# Reading an arginine-rich helical face: edits to a two-helix minibinder

## The chemical problem

The target is a CARD domain-containing protein from Ditrysia, the group that holds most moths and butterflies; the sequence used may be one domain of it. The site is mostly helical and strongly basic. R6, R51, R55, R59 and R63 line it, with K48 at one edge, yet F13 and A14 offer greasy surface among the charges, and the acids E18 and D49 sit close by. A binder must therefore satisfy positive charge and cover an aromatic ring on the same face.

Target sequence: MQDEHRRAIQNNFASLVEQTDLDHMVSTLYEKGVFSEQMIEPYKDLTKDARSRKRLLYRDITRRGPDAFRNLLDALSDAGYWDLVRDLDPNSSLHTRRTKISAPSTSMANENDYVSISTEKKRPNHELM

The binder is a 64-residue minibinder that meets this face with two helices, called helix 1 and helix 2 below.

Starting binder sequence: MSEEIKEMRKLYNKMWEKMSEEIDEKKGITAEEENEALSAFFDLWFALEEYAENEGNYSYYYSQ

Folding the sequences together gives this model.
């Protein structure tokens, strides 16, 4: 994950913990390949409060591979947390509901002018040592 | 070095859990106050993992 993306998570950490449903986010991030089955076990540990488990989740995602931030935004958008997507990445189109394709340049295409596809570059994954 | 990094990570995780519990014990804490309380722990988290990478120890914890 890039340093600017880690800082975005840091700056929005309390909101991520407060607003998101833990079980939904863990399941979605697992499906997207951000975490392995073994890695999600701490987030399912019922000896800890859901807030503490969410704090682990959003801290640990900062050390995941180059696609982790994109997958976080996708997961948040899929769950309807669009304010969080905007706060994490103001240039992402995932927080501004795309209602139409922006390909046409007519006046009716103006409703699709909010296509802000992220230009974030994926970083190479680190291999295990 | 790898063993020392493992020990530092273990100690860091204990402090993180303690801070997390203390935040939850506070009543009426705002999002800004929670972020501020964790800010130093995030800085330490990033510095620890950067130090491990610079010493030839890759960030193994949560890499694929």
């Amino acid at each position: 994950m890039q340093d600017e993306h880690r800082r975005a998570i840091q700056n929005n950490f309390a909101s991520l913990v407060e607003q998101t449903d833990l079980d939904h986010m863990v399941s979605t991030l697992y499906e997207k390949g951000v975490f392995s089955e073994q890695m999600i076990e701490p987030y399912k540990d019922l000896t800890k409060d859901a807030r503490s488990r969410k704090r682990l989740l959003y801290r640990d995602i900062t050390r995941r591979g180059p696609d982790a931030f994109r997958n976080l935004l996708d997961a948040l958008s899929d769950a309807g947390y669009w304010d969080l997507v905007r706060d994490l990445d103001p240039n992402s189109s995932l927080h501004t509901r795309r209602t139409k394709i922006s390909a046409p340049s007519t006046s009716m295409a103006n409703e699709n002018d909010y296509v802000s596809i992220s230009t974030e570059k994926k970083r190479p994954n680190h291999e295990l040592m | 070095m790898s063993e020392e990094i493992k020990e530092m990570r273990k100690l860091y995780n204990k402090m993180w859990e303690k801070m997390s519990e203390e935040i939850d014990e506070k009543k009426g804490i705002t999002a800004e106050e929670e972020n501020e309380a964790l800010s130093a722990f995030f800085d330490l988290w990033f510095a620890l993992e950067e130090y491990a990478e610079n010493e030839g120890n890759y960030s193994y914890y949560y890499s694929q």

Structures and outcomes alike are computed; nothing here has been tested at the bench. Each trial is compared with the parent, the design that the edits are made on. An edited design replaces the parent only when it is predicted to be better.

## Trial 1: L38D + Y58W

L38, in helix 2 of the binder, lies against the target's F13. Y58, near the end of the same helix, has no lasting contact with the target. The edits give the first an acid and the second a larger ring.

The modelled interaction gets weaker, and the parent stays. D38 still touches F13 and gains a salt bridge with R55, but the binder's D24 loses its own salt bridge with R55, and E34 leaves A14. W58 touches nothing steadily. A likely reason is that a charged side chain suits the ring of F13 poorly, while the new ion pair mostly replaces an old one.

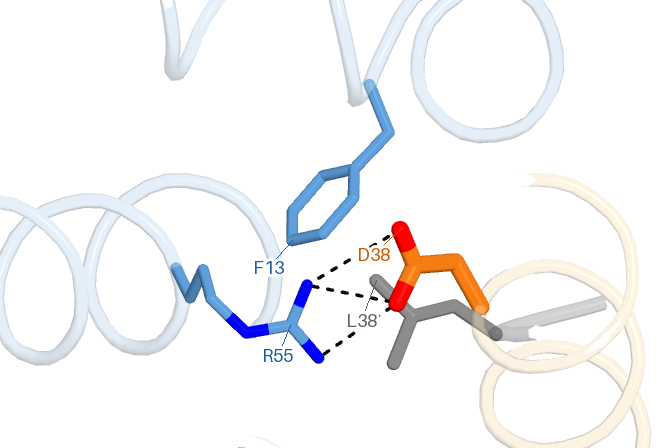
Close-up of L38D near the target's F13 and R55, with the old side chain gray, the new one orange and the target's residues blue. These views use one predicted model apiece and draw its polar contacts as dashes; only those that persist from model to model count as bonds in the text.

## Trial 2: E34W + F46W

Both residues are in helix 2. E34 rests on the target's A14 and forms salt bridges with R51 and R55. F46 covers R6 and T62.

The edited design is inferior by the score, so the parent is kept. W46 sits on R6 and Q10 and hydrogen-bonds to T62, but W34 only grazes F13, A14 and R55. The binder settles differently, and N35 loses its hydrogen bonds to the backbone of N11 and A14. Size may be the trouble at 34, where a bulky indole replaces a slimmer side chain beside small A14, though the trial does not separate the two edits.

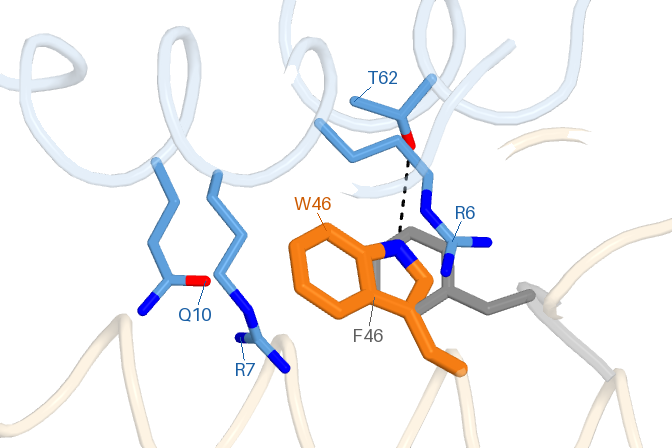
Close-up of F46W with the target's R6, R7, Q10 and T62.

## Trial 3: E53D + N57M

E53, late in helix 2, forms a salt bridge with the target's R63. N57, one turn further on, makes no lasting contact.

The calculation sees essentially no difference, and the parent remains. D53 keeps the salt bridge with R63, and M57 is as idle as N57 was. The likely reason is that aspartate carries the same charge as glutamate.

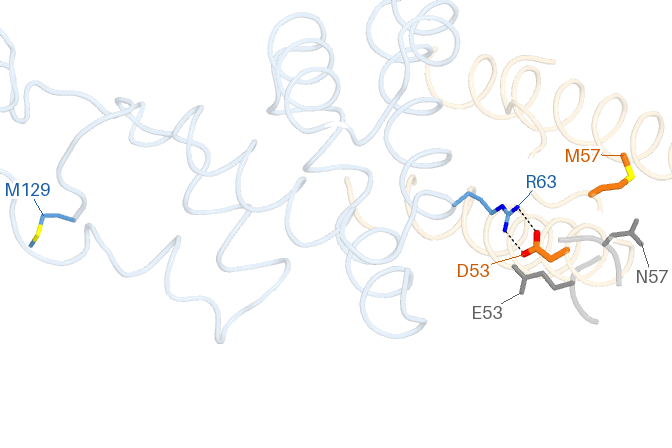
Close-up of E53D and N57M with the target's R63 and M129.

## Trial 4: I23T + E53I

I23, in helix 1, lies against the target's R55. E53 is again the partner of R63, and this time its charge is removed.

The pair is strongly disfavored by the calculation, and the parent stands. The model no longer finds a dependable way to dock the binder, so there are no new contacts to interpret. Threonine is smaller and more polar than isoleucine, which may leave R55 poorly covered, but the loss cannot be assigned to either edit.

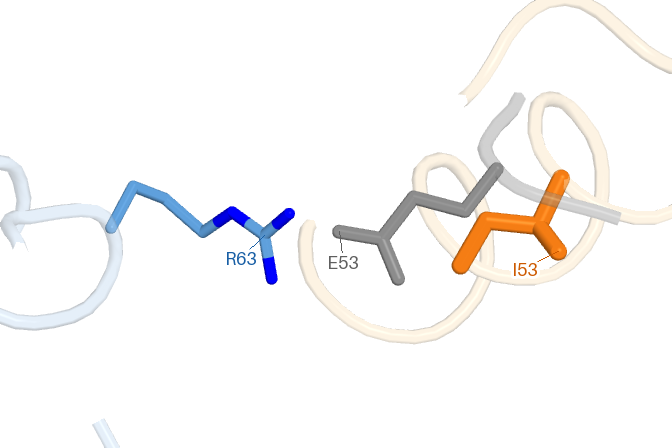
Close-up of E53I near the target's R63, with the variant laid onto the earlier design's pose.

## Trial 5: E34A + Q64A

E34, with its contact to A14 and its salt bridges to R51 and R55, is cut back to a methyl group. Q64, in the loop at the binder's end, has no steady contact to lose.

This is a poorer predicted binder, and the parent is unchanged. A34 just reaches R55, and the pose moves. E21 gains a salt bridge with K48, while D24 loses its salt bridge with R55 and N35 its hydrogen bond to the backbone of N11. Alanine is probably too short to do the work of E34.

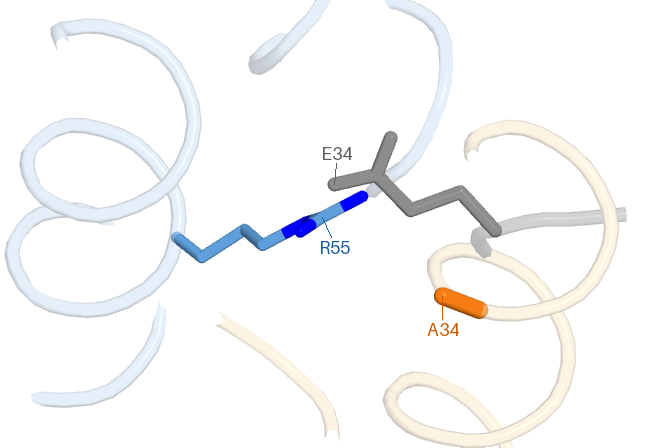
Close-up of E34A near the target's R55, with the old binder laid onto the new pose.

## Trial 6: E17L + E34L

E17, in helix 1, forms a salt bridge with the target's K48. E34 again faces A14, R51 and R55. Both acids become leucine.

Binding is predicted to weaken greatly, and the parent is retained. The model offers no trustworthy placement, hence no contacts for L17 or L34. Removing two negative charges at once from a basic surface is a plausible cause, but the share of each is unknown.

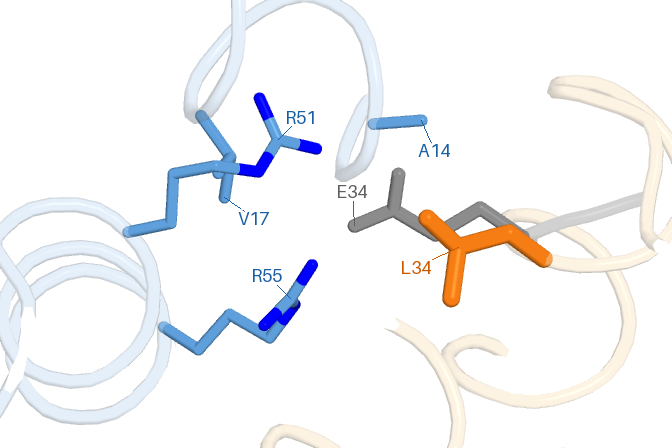
Close-up of E34L with the target's A14, V17, R51 and R55, the variant laid onto the earlier design's pose.

## Trial 7: E49F + S63G

E49, in helix 2, lies against the target's R63. S63, near the end of the chain, makes only slight contact with R64.

The score hardly moves, and the parent stays in place. F49 rests on both R6 and R63, and F46 now reaches Q10 as well, while E53 gives up its salt bridge with R63. G63 touches nothing steadily. An aromatic ring can lie well against arginine, which may offset the lost charge.

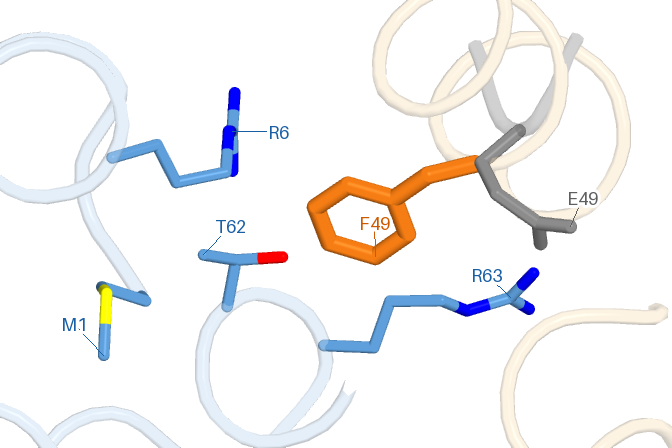
Close-up of E49F with the target's M1, R6, T62 and R63.

## Trial 8: Y62F + Q64N

Y62 lightly touches the target's M39, R63 and R64 from the end of helix 2. Q64, in the loop after it, has no steady contact.

The two designs are level by the score, so the parent carries on. Neither F62 nor N64 holds a lasting contact. This end of the binder probably adds little to the modelled interface.

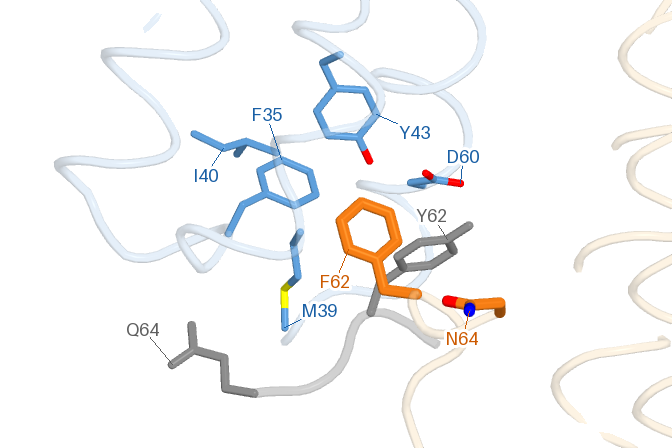
Close-up of Y62F and Q64N with the target's F35, M39, I40, Y43 and D60, the old binder laid onto the new pose.

## Trial 9: I23Y + W45R

I23 covers the target's R55 from helix 1. W45, in helix 2, lies against R59 and R63 and hydrogen-bonds to T62.

The edited design is far inferior by the score, and the parent holds. No reliable docked arrangement emerges. R45 would bring positive charge toward R59 and R63, a likely source of repulsion, although I23Y may share the blame.

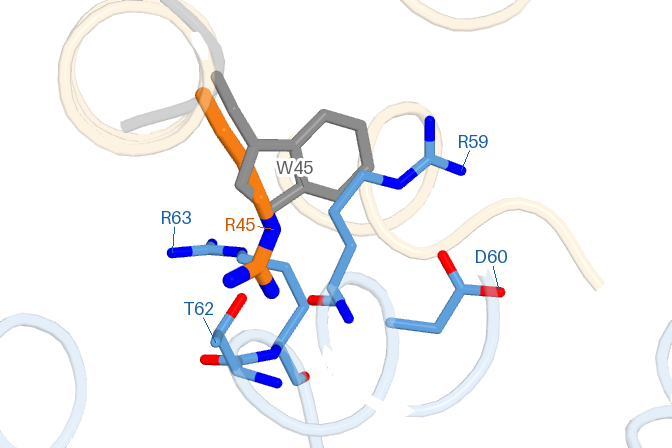
Close-up of W45R with the target's R59, D60, T62 and R63, the variant laid onto the earlier design's pose.

## Trial 10: F42R + Y62G

F42, in the middle of helix 2, covers the target's Q10, F13 and R59. Y62 has only its light touch on M39, R63 and R64.

The modelled interaction gets much weaker, leaving the parent as it was. The binder's placement becomes uncertain. Arginine at 42 trades a greasy ring beside F13 for a positive charge near R59, which probably hurts; the effect of Y62G is not isolated.

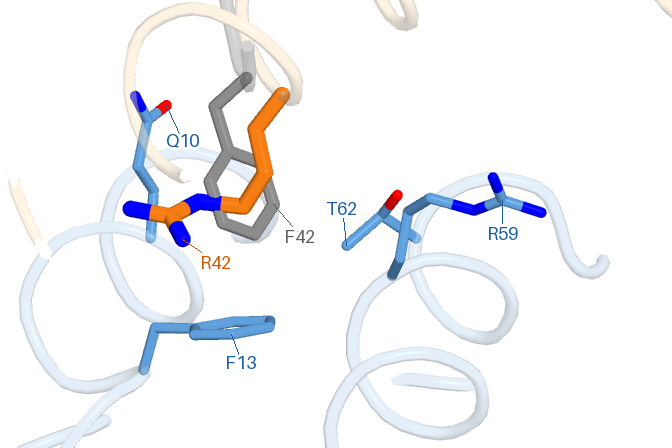
Close-up of F42R with the target's Q10, F13, R59 and T62.

## Trial 11: D24R + Y58A

D24, in helix 1, forms salt bridges with the target's R51 and R55 and hydrogen-bonds to S52, despite lying near the like-charged D49. Y58 has no steady contact.

The pair is disfavored by the calculation, and the parent is kept. The binder takes up a different pose in which neither R24 nor A58 holds on to the target. The reversed charge is the likely reason, since arginine at 24 would face R51 and R55 with the same sign.

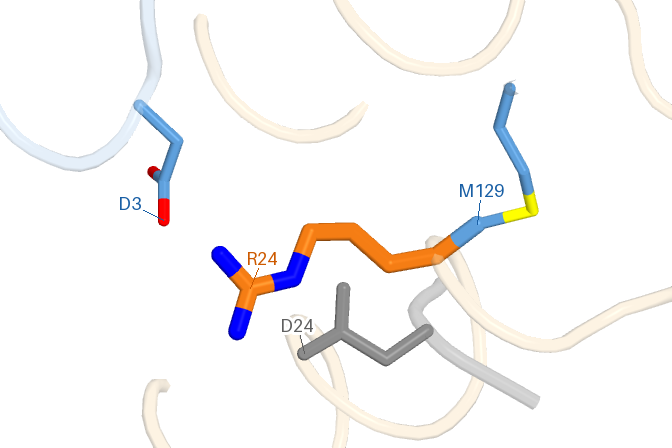
Close-up of D24R with the target's D3 and M129, the old binder laid onto the new pose.

## Trial 12: F42Y + E49I

F42 again covers Q10, F13 and R59 of the target, and E49 lies against R63. The first edit keeps the ring and adds a hydroxyl; the second replaces an acid with a greasy side chain.

The result is a much poorer predicted binder, and the parent remains. The model gives no dependable pose. The added polar group may fit badly beside F13, but isoleucine at 49 could also contribute.

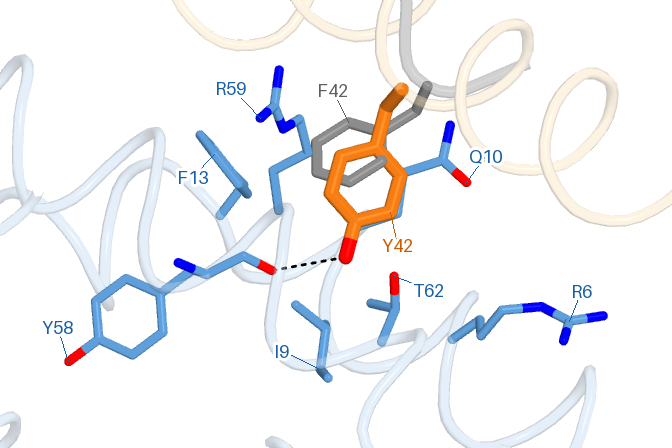
Close-up of F42Y with the target's R6, I9, Q10, F13, Y58, R59 and T62.

## Trial 13: W16K + N57F

W16, in helix 1, spreads over the target's F13, R55 and R59. N57, in helix 2, touches nothing steadily.

Binding is predicted to weaken sharply, so the parent stays. Again the docking is unresolved. Lysine gives up the broad ring and points a positive charge toward R55 and R59, a likely reason for the loss, though N57F came with it.

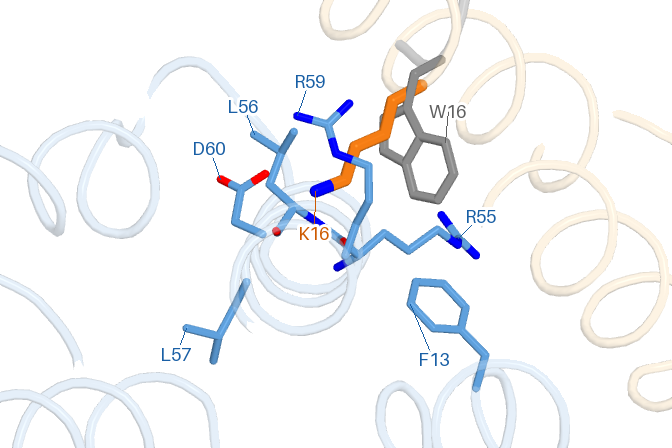
Close-up of W16K with the target's F13, R55, L56, L57, R59 and D60, the variant laid onto the earlier design's pose.

## Trial 14: E34L + F42T

E34 supplies its contact with A14 and its salt bridges to R51 and R55, and F42 its cover over Q10, F13 and R59. Both are replaced.

The calculation strongly disfavors the change, and the parent is untouched. No credible interface forms. Threonine is small and polar where a large ring had been, which may expose F13, but the trial cannot separate this from the loss of E34.

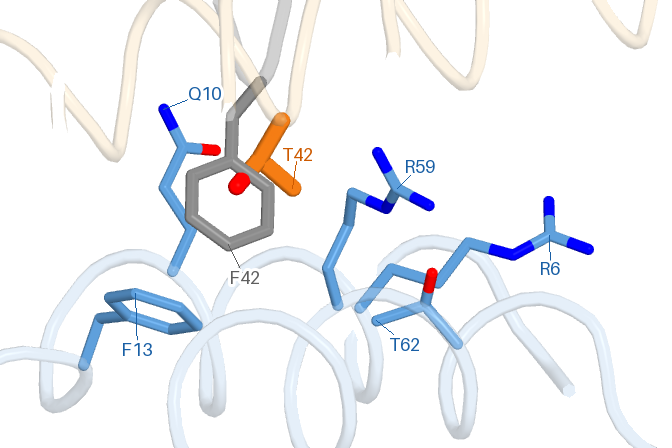
Close-up of F42T with the target's R6, Q10, F13, R59 and T62, the variant laid onto the earlier design's pose.

## Trial 15: A31N + L38F

A31, at the start of helix 2, only grazes the target's A14. L38 lies against F13.

The edited design is superior by the score and becomes the new parent, carrying N31 and F38 forward. N31 now rests firmly on A14, and F38 covers both F13 and R55. N35 gains a hydrogen bond to the backbone of F13, while S20 loses the one from its own backbone to R55. The larger aromatic surface of F38 probably helps, but the gain belongs to the pair.

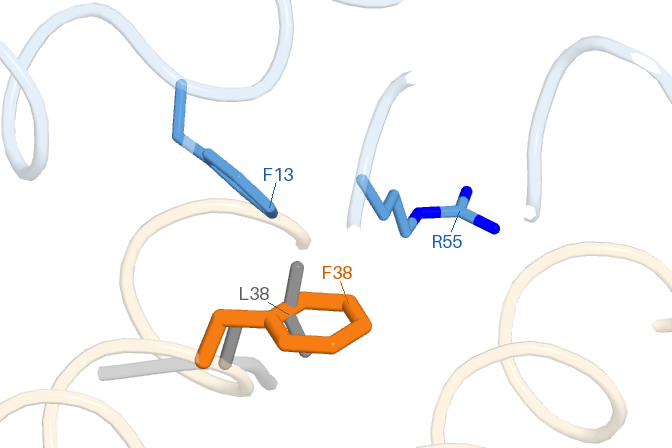
Close-up of L38F with the target's F13 and R55.

## Trial 16: E34M + D43E

In the new parent, E34 still pairs with the target's R51 and R55 and touches A14. D43, also in helix 2, makes slight contact with Q10.

The score stays about where it was, and the parent is not replaced. M34 lies on A14, V17 and E18, and E43 forms a salt bridge with R7 and a hydrogen bond to Q10. The charge pairing gained at 43 may compensate for that lost at 34.

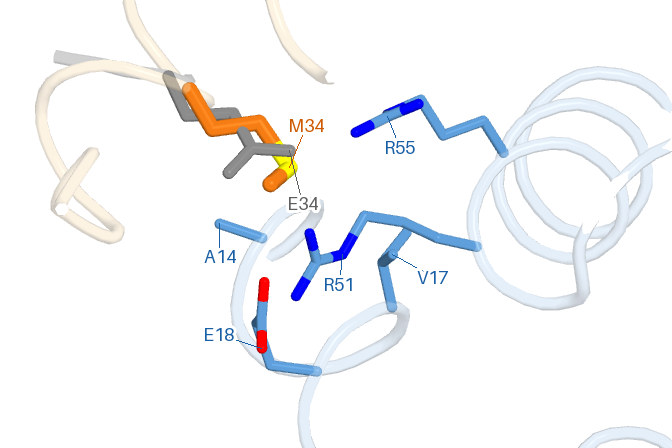
Close-up of E34M with the target's A14, V17, E18, R51 and R55.

## Trial 17: E17D + W45M

E17 forms its salt bridge with the target's K48 from helix 1. W45, in helix 2, lies against R59 and R63.

The modelled interaction gets stronger, and this design becomes the parent, with D17 and M45 added to N31 and F38. D17 keeps the salt bridge with K48, and M45 keeps the contact with R59 and R63. Since these contacts match the old ones, they do not explain the gain, nor do they show which edit matters more.

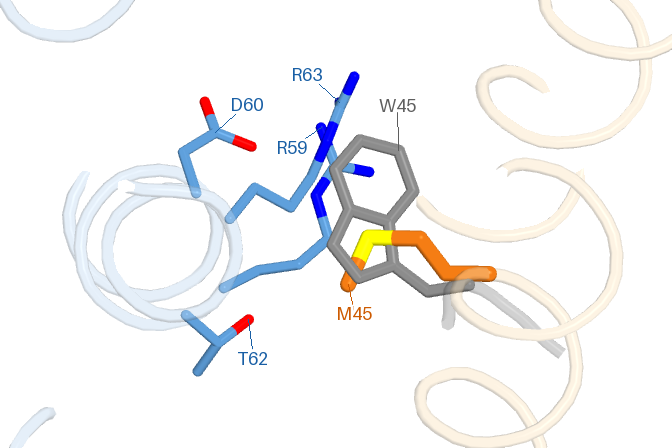
Close-up of W45M with the target's R59, D60, T62 and R63.

## The best design

The best design is the one from trial 17, which combines E17D, A31N, L38F and W45M. It is predicted to bind far better than the starting design.

Final binder sequence: MSEEIKEMRKLYNKMWDKMSEEIDEKKGITNEEENEAFSAFFDLMFALEEYAENEGNYSYYYSQ

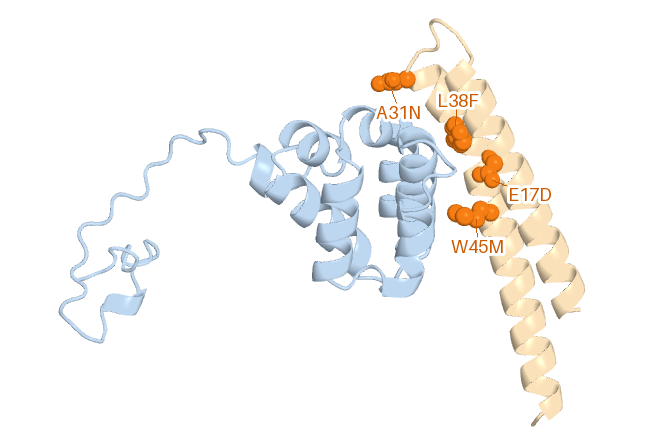
The whole final complex, with the target pale blue, the binder pale orange and the side chains that differ from the start shown as orange spheres.

## What this target wants from a binder

The predictions favor a greasy, largely aromatic center. W16, F38 and F42 gather around the target's F13, R55 and R59. Every replacement tried at 42 (arginine, tyrosine, threonine) comes with a large predicted loss, as does lysine at 16, though always beside a second edit. At 38, phenylalanine arrives with a gain and aspartate with a loss. I23, against R55, is best left alone: threonine and tyrosine both appear in failed pairs.

Around that center, the predictions favor acids facing the basic residues. D24 serves R51 and R55, and either aspartate or glutamate at 17 can hold K48. Position 34 needs some reach toward A14. Glutamate suits it, and methionine is tolerated when D43E comes too, while alanine, tryptophan and leucine all sit in weaker designs.

Position 45 accepts an uncharged side chain long enough to cover R59 and R63, either tryptophan or methionine. What the predictions most consistently warn against is positive charge aimed at the arginines: each design with a new arginine or lysine at 16, 24, 42 or 45 is predicted to be worse. The far end of helix 2 is more forgiving, as the changes E53D, N57M, Y62F and Q64N cost nothing noticeable, so effort is better spent on the center.